Biochemist: The target is the Mth938-like domain-containing protein from Chromatiales.

Target sequence: MRLSLDDSGQRFVIRGFTDTLVRINNEELTRSFLMTPEQIQGDIALTSVSDLTPDHVDELCIDDPEVLIIGTGTRTLRGSAEFQAQILRRGIGLEFMDTGAACRTFTVLASELRRVSLLVFLPAQH

Starting minibinder: PEEFRKRVREIFMGESPGPGEMPTEEEIEEVKSYARKLKPYYLKEPEDDLLDRIIYFLIYYLYMR

Predicted complex (target, then binder):
Amino acid sequence: MRLSLDDSGQRFVIRGFTDTLVRINNEELTRSFLMTPEQIQGDIALTSVSDLTPDHVDELCIDDPEVLIIGTGTRTLRGSAEFQAQILRRGIGLEFMDTGAACRTFTVLASELRRVSLLVFLPAQH
Amino acid sequence: PEEFRKRVREIFMGESPGPGEMPTEEEIEEVKSYARKLKPYYLKEPEDDLLDRIIYFLIYYLYMR
Repeated sequence: MRLSLDDSGQRFVIRGFTDTLVRINNEELTRSFLMTPEQIQGDIALTSVSDLTPDHVDELCIDDPEVLIIGTGTRTLRGSAEFQAQILRRGIGLEFMDTGAACRTFTVLASELRRVSLLVFLPAQH
Repeated sequence: PEEFRKRVREIFMGESPGPGEMPTEEEIEEVKSYARKLKPYYLKEPEDDLLDRIIYFLIYYLYMR
């Protein structure tokens, strides 16, 4: 699933979240997703930061973000050193946070930065 | 600095605005205002505590780059 700005040009705004979903504008996302203020790429099959490999780097950096924030679930976790190194080699600021902190930090940065991305991991649906 | 740290914890990690809720526009501007005041002190290295990393992250990416 991919969502882009609608005809009104309205930015995507995080409205709230639980352990299993994130509400963005009028959408409730229940699977992992990658977002910027202008687009959302949903239905990412990964459910944990431990699933990230260097092979995922290209898709996570597709719009050349200045910063990539990764929401790791209810607890703050980190990706592998190899994954982190590949992101940092591109000159991208990288930080891992629990999902609540990540959503809130993304919201603050999106108000000032041109290119900030948020990746959120959500657990698989039943 | 202690007031900023406490306020950032309340906004980003605590019960204000509440579990699962996003900060208000006023709270967002409050955090940005405190980060601007702290910009001259950017030499402090963050500890491996999440709150300290968030504070460093905000100062660096909003005002230092």

Structural biologist: Every structure and outcome here is a computed prediction, and none comes from an experiment.

Biochemist: The first round puts leucine in place of the binder's Phe57. What happens?

Structural biologist: Phe57, in helix 3, rests against the target's Val67 and Glu95. The variant outperforms the start in silico and becomes the working design. Leucine keeps the Glu95 contact and gives up Val67. A smaller hydrophobic side chain may fit more easily, though the contacts alone don't explain the gain.

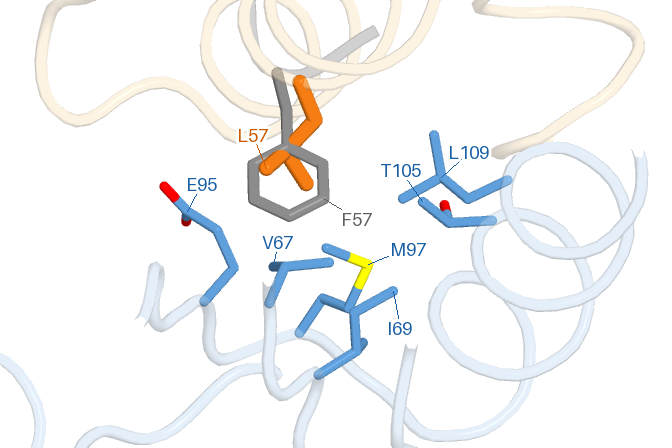
Leucine (new, orange) in place of Phe57 (old, gray), with target residues in blue, including Val67, Ile69 and Glu95. In every panel, a dashed line is a polar contact in that particular model; a bond that most other predictions lack is treated as absent in the text.

Biochemist: What about glycine in place of Met22, together with threonine in place of Tyr61?

Structural biologist: Met22, in a loop, nestles among the target's Ile14, Arg15, Gly16, Phe17, Cys103 and Arg104. Tyr61, in helix 3, meets target Glu66, Val67 and Leu113. In silico, the pair greatly underperforms the working design. Glycine only grazes Arg15 and Arg104, while threonine shifts to target Leu109 and Arg114. Lost packing is the likely cost, but this round cannot divide it between the mutations.

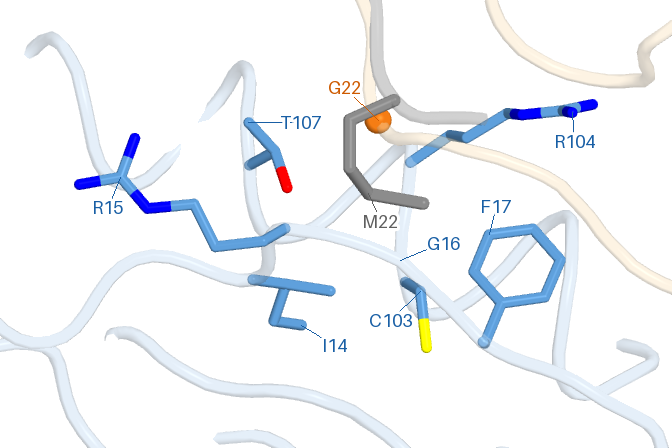
Glycine in place of Met22, with target residues including Ile14, Arg15, Phe17 and Arg104.

Biochemist: And tryptophan in place of Phe12?

Structural biologist: Phe12, in helix 1, lies against the target's Arg104, Thr105 and Val108, and its backbone hydrogen-bonds to Arg104. This mutation underperforms in silico and is dropped. Tryptophan keeps those contacts and adds hydrogen bonds to Thr105 and the backbone of target Ala101. Perhaps accommodating the larger ring costs more than those bonds return.

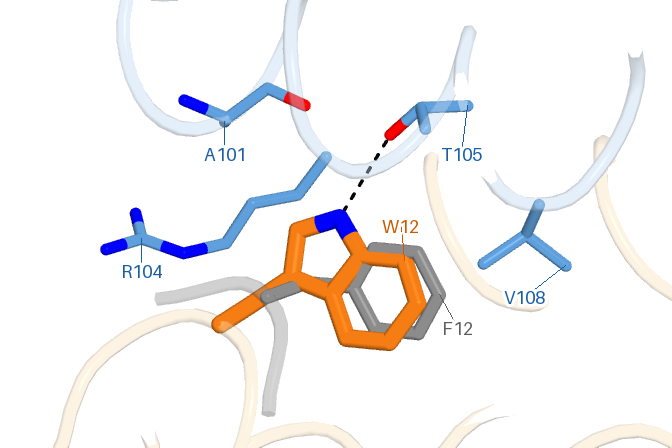
Tryptophan in place of Phe12, beside target Ala101, Arg104, Thr105 and Val108.

Biochemist: How does phenylalanine in place of Leu50 fare?

Structural biologist: Leu50, in helix 3, touches the target's Met97. The variant underperforms the working design in silico. The ring meets target Ala101 instead, and the binder's Ile54 also loses Met97, suggesting that phenylalanine disrupts a small hydrophobic cluster around that methionine.

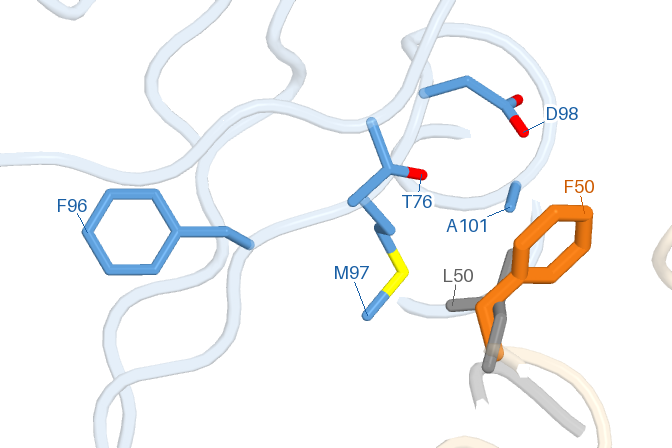
Phenylalanine in place of Leu50, with target residues including Met97 and Ala101.

Biochemist: Next come leucine in place of Tyr34 and threonine in place of Leu43. What do they do?

Structural biologist: Neither Tyr34, in helix 2, nor Leu43, in a loop, has a lasting contact with the target. Together the mutations outperform the working design by a wide margin in silico, and both are carried forward. The new residues also stay off the interface, but the binder's Val31 now reaches target Val108, and its Leu57 reaches target Leu109. The benefit may come indirectly, through how the helices settle, and neither mutation can be credited alone.

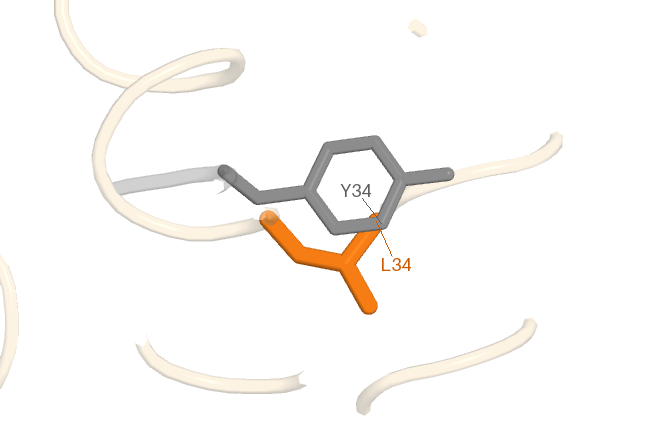
Leucine in place of Tyr34, with no target residue near enough to draw.

Biochemist: What follows from glutamine in place of Lys32?

Structural biologist: Lys32, in helix 2, forms a salt bridge with the target's Glu112 and a hydrogen bond with its Ser111. The change underperforms badly in silico, so lysine stays. Glutamine still touches Glu112 and hydrogen-bonds to it, but the neutral amide cannot form a salt bridge, and the Ser111 bond is gone. Both charge and reach probably matter here.

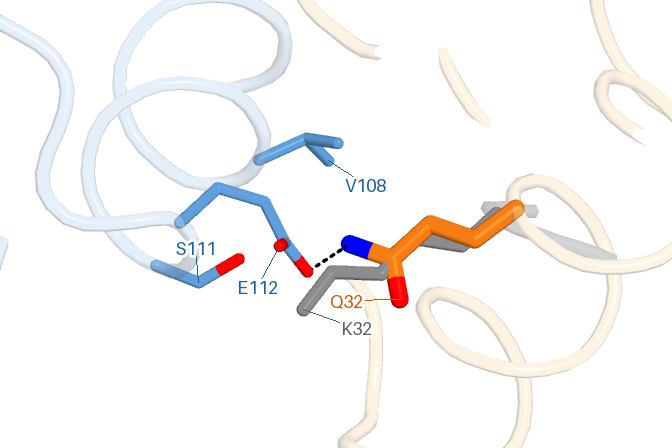
Glutamine in place of Lys32, near target Val108, Ser111 and Glu112.

Biochemist: And leucine in place of Ile28?

Structural biologist: Ile28, also in helix 2, sits against the target's Val108. Leucine underperforms the working design in silico. It keeps Val108 and adds target Thr107, so its own contacts offer no explanation. Elsewhere, the binder's Tyr61 loses target Leu113, and its Arg65 nears the like-charged target Arg114, which may reflect a less favorable seating.

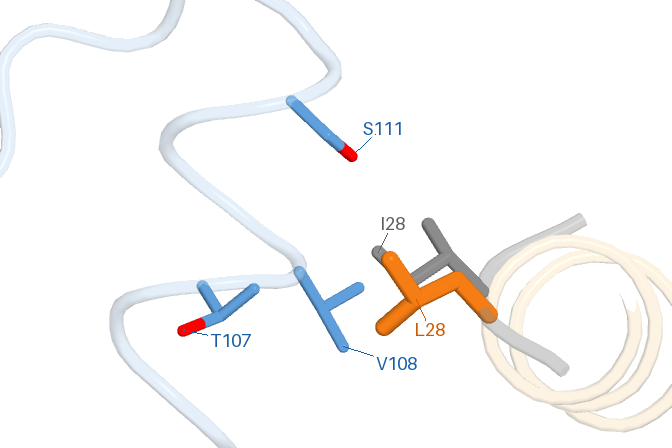
Leucine in place of Ile28, near target Thr107, Val108 and Ser111.

Biochemist: What about isoleucine in place of Val31?

Structural biologist: Val31 meets the target's Val108 from helix 2. In silico the variant underperforms heavily, and valine is retained. Isoleucine has no stable target contact, and the binder's Leu57 and Leu58 both lose target Leu109. One extra carbon may be enough to disturb how helices 2 and 3 sit together on this surface.

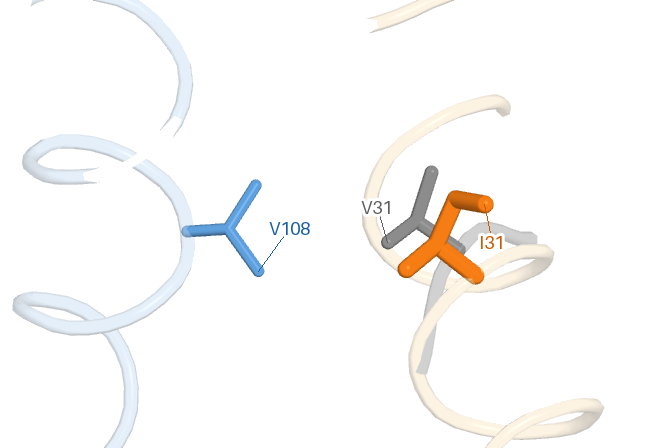
Isoleucine in place of Val31, with target Val108.

Biochemist: How does tryptophan in place of Phe12 do now that the binder carries Leu34 and Thr43?

Structural biologist: Phe12 still contacts the target's Arg104, Thr105 and Val108. This time tryptophan underperforms the working design by a large margin in silico. It again adds contact with target Ala101 and a hydrogen bond to Thr105, but the binder's Val31, Leu58 and Tyr61 lose target Val108, Leu109 and Leu113, respectively. The bulky ring seems to gain local contacts at the expense of packing elsewhere.

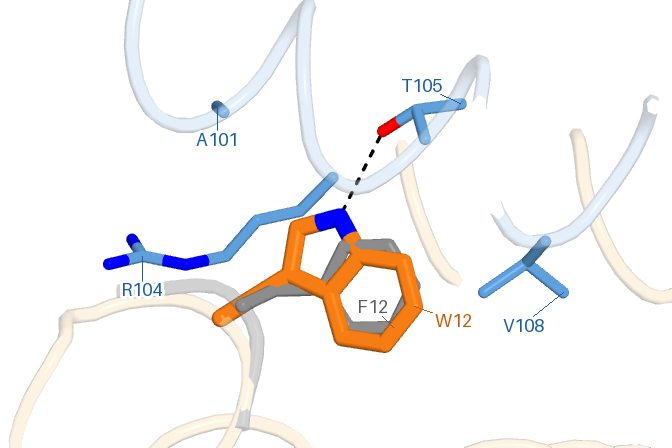
Tryptophan in place of Phe12, with target Ala101, Arg104, Thr105 and Val108 around it.

Biochemist: What happens with tryptophan in place of Gly20?

Structural biologist: Gly20, in the loop after helix 1, makes a backbone-to-backbone hydrogen bond with the target's Phe17. The mutation underperforms in silico and is left behind. That bond survives, and the ring adds packing against target Phe17 and Thr18, so the contacts don't account for the result. The loop may favor a backbone shape that glycine adopts more easily.

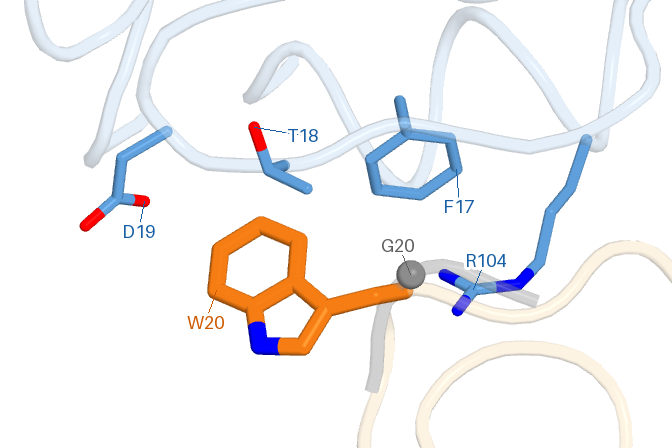
Tryptophan in place of Gly20, near target Phe17, Thr18, Asp19 and Arg104.

Biochemist: And leucine in place of Ile54?

Structural biologist: Ile54, in helix 3, leans on the target's Met97. Against the working design, leucine underperforms sharply in silico. It leaves Met97 and only brushes target Thr105, while the binder's Leu58 loses target Val108 and Leu109. Since the two side chains are isomers, the position of the branch probably decides the fit.

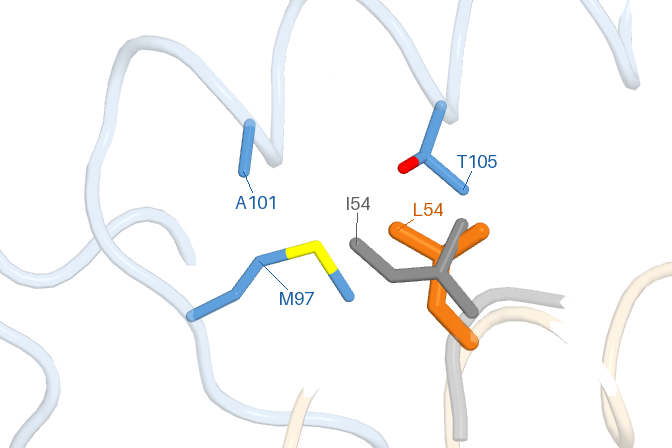
Leucine in place of Ile54, with target Met97, Ala101 and Thr105.

Biochemist: What does asparagine in place of Phe12 do?

Structural biologist: It removes the ring that covers the target's Arg104, Thr105 and Val108. The variant greatly underperforms in silico and is set aside. The prediction cannot place this binder reliably, so there are no new contacts to describe. A small polar amide is probably a poor substitute for hydrophobic packing here.

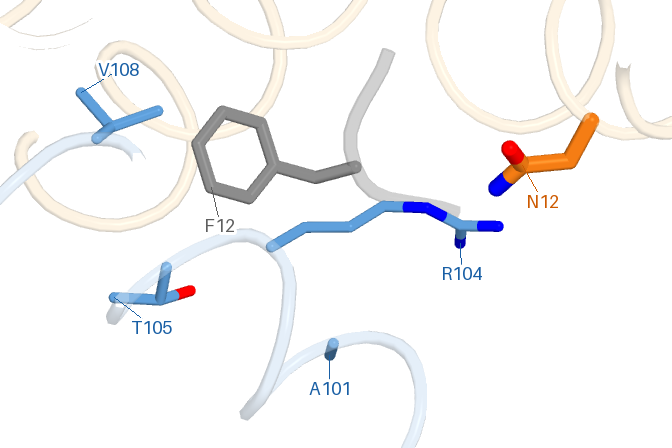
Asparagine in place of Phe12, overlaid on the working design's pose, with target Ala101, Arg104, Thr105 and Val108.

Biochemist: How about glutamate in place of Leu50?

Structural biologist: Leu50 shares the target's Met97 with the binder's Ile54. In silico, glutamate underperforms the working design. It hydrogen-bonds to target Thr76 but lies near the negatively charged target Asp98, and both binder positions lose Met97. As with phenylalanine, the broken cluster is a likely cause, perhaps compounded here by repulsion.

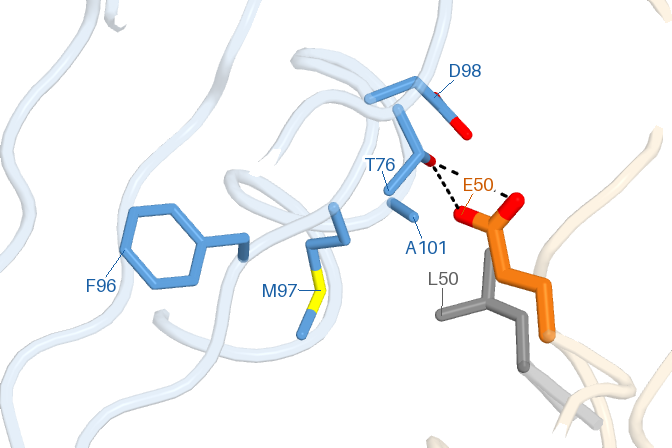
Glutamate in place of Leu50, with target residues including Thr76, Met97 and Asp98.

Biochemist: And aspartate in place of Met22?

Structural biologist: Met22 lies among the target's Ile14, Arg15, Phe17, Cys103 and Arg104. Aspartate underperforms severely in silico, so methionine remains. The new side chain still touches Ile14 and Arg15 and hydrogen-bonds to target Thr107, but loses Phe17, Cys103 and Arg104. This single mutation suggests that the site prefers a long nonpolar side chain, despite the nearby arginines.

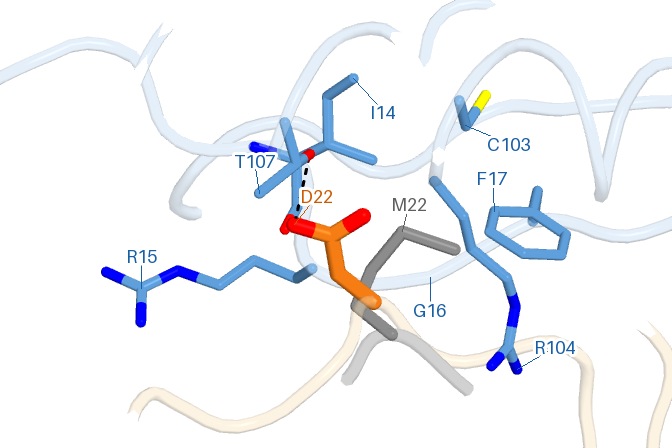
Aspartate in place of Met22, with target residues including Ile14, Arg15, Phe17 and Thr107.

Biochemist: What comes of isoleucine in place of Phe12?

Structural biologist: Phe12 has its usual target partners, Arg104, Thr105 and Val108. Isoleucine outperforms it in silico and joins the working design. It rests on target Ala101 and Arg104 and keeps the backbone hydrogen bond to Arg104. The binder's Arg53 also gains packing against target Glu95, and its Leu57 against target Ile69. A compact hydrophobic residue may fill this spot while letting helix 3 settle.

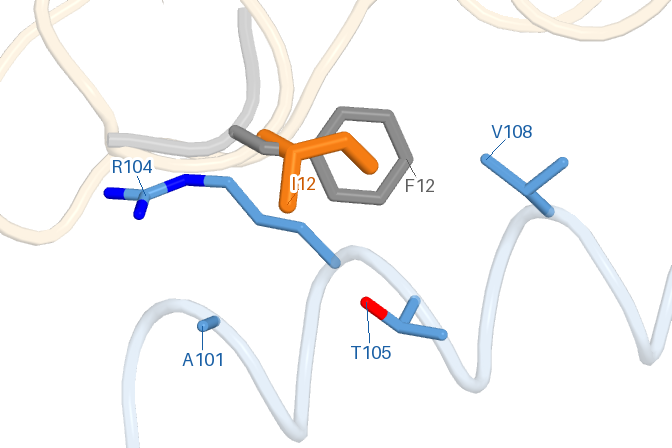
Isoleucine in place of Phe12, beside target Ala101, Arg104, Thr105 and Val108.

Biochemist: And alanine in place of Ile12?

Structural biologist: Ile12 sits on the target's Ala101 and Arg104. Alanine underperforms by a wide margin in silico, and isoleucine stays. The methyl group makes only glancing contact with target Gly100, Ala101 and Arg104, so it is probably too small to fill the space.

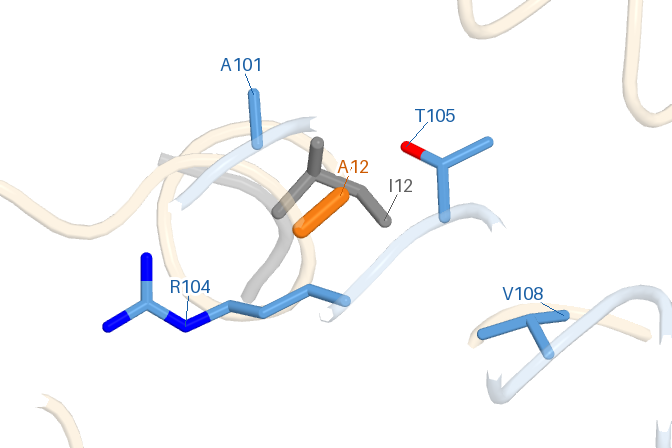
Alanine in place of Ile12, with target Ala101, Arg104, Thr105 and Val108.

Biochemist: What about lysine in place of Arg65?

Structural biologist: Arg65, at the binder's C-terminus, forms a salt bridge with the target's Glu66. The variant roughly matches the working design in silico, and arginine is kept. Lysine makes the same bridge, suggesting that either positive side chain serves.

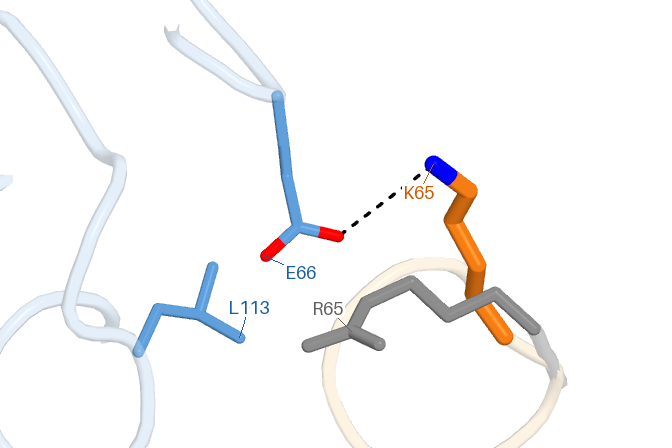
Lysine in place of Arg65, near target Glu66 and Leu113.

Biochemist: Which design ranks highest overall?

Structural biologist: The one with isoleucine in place of Phe12, leucine in place of Tyr34, threonine in place of Leu43 and leucine in place of Phe57. It far outperforms the start in silico, and its interface is predicted with confidence.

Its sequence: PEEFRKRVREIIMGESPGPGEMPTEEEIEEVKSLARKLKPYYTKEPEDDLLDRIIYLLIYYLYMR

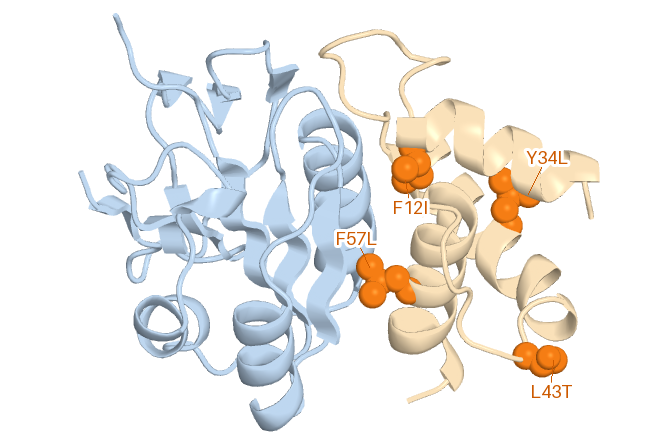
The whole final complex, with the target pale blue, the binder pale orange and side chains that differ from the start as orange spheres.

Biochemist: So what does this target want from a binder?

Structural biologist: The predictions favor hydrophobic side chains of particular sizes and shapes. At binder position 12, isoleucine does best against target Ala101 and Arg104, while tryptophan, alanine and asparagine fare poorly. In the following loop, they favor Gly20 and a long, nonpolar Met22 beside target Phe17, with the backbones of binder Gly18 and Glu21 holding target Arg104.

On helix 2, they favor Ile28 and Val31 against target Val108, and a positive Lys32 facing target Glu112. On helix 3, Leu50 and Ile54 cover target Met97, Leu57 meets target Ile69, Leu58 and Leu62 share target Leu109, and Tyr61 lies on target Glu66, Val67 and Leu113. Arginine or lysine at binder position 65 pairs with that glutamate, and the binder's Leu34 and Thr43 are favored as a pair away from the interface.

The predictions argue against acidic residues at binder positions 22 and 50, against removing the charge at 32, and against treating valine, leucine and isoleucine as interchangeable. They also discourage adding bulk merely to gain contacts, which can cost packing elsewhere.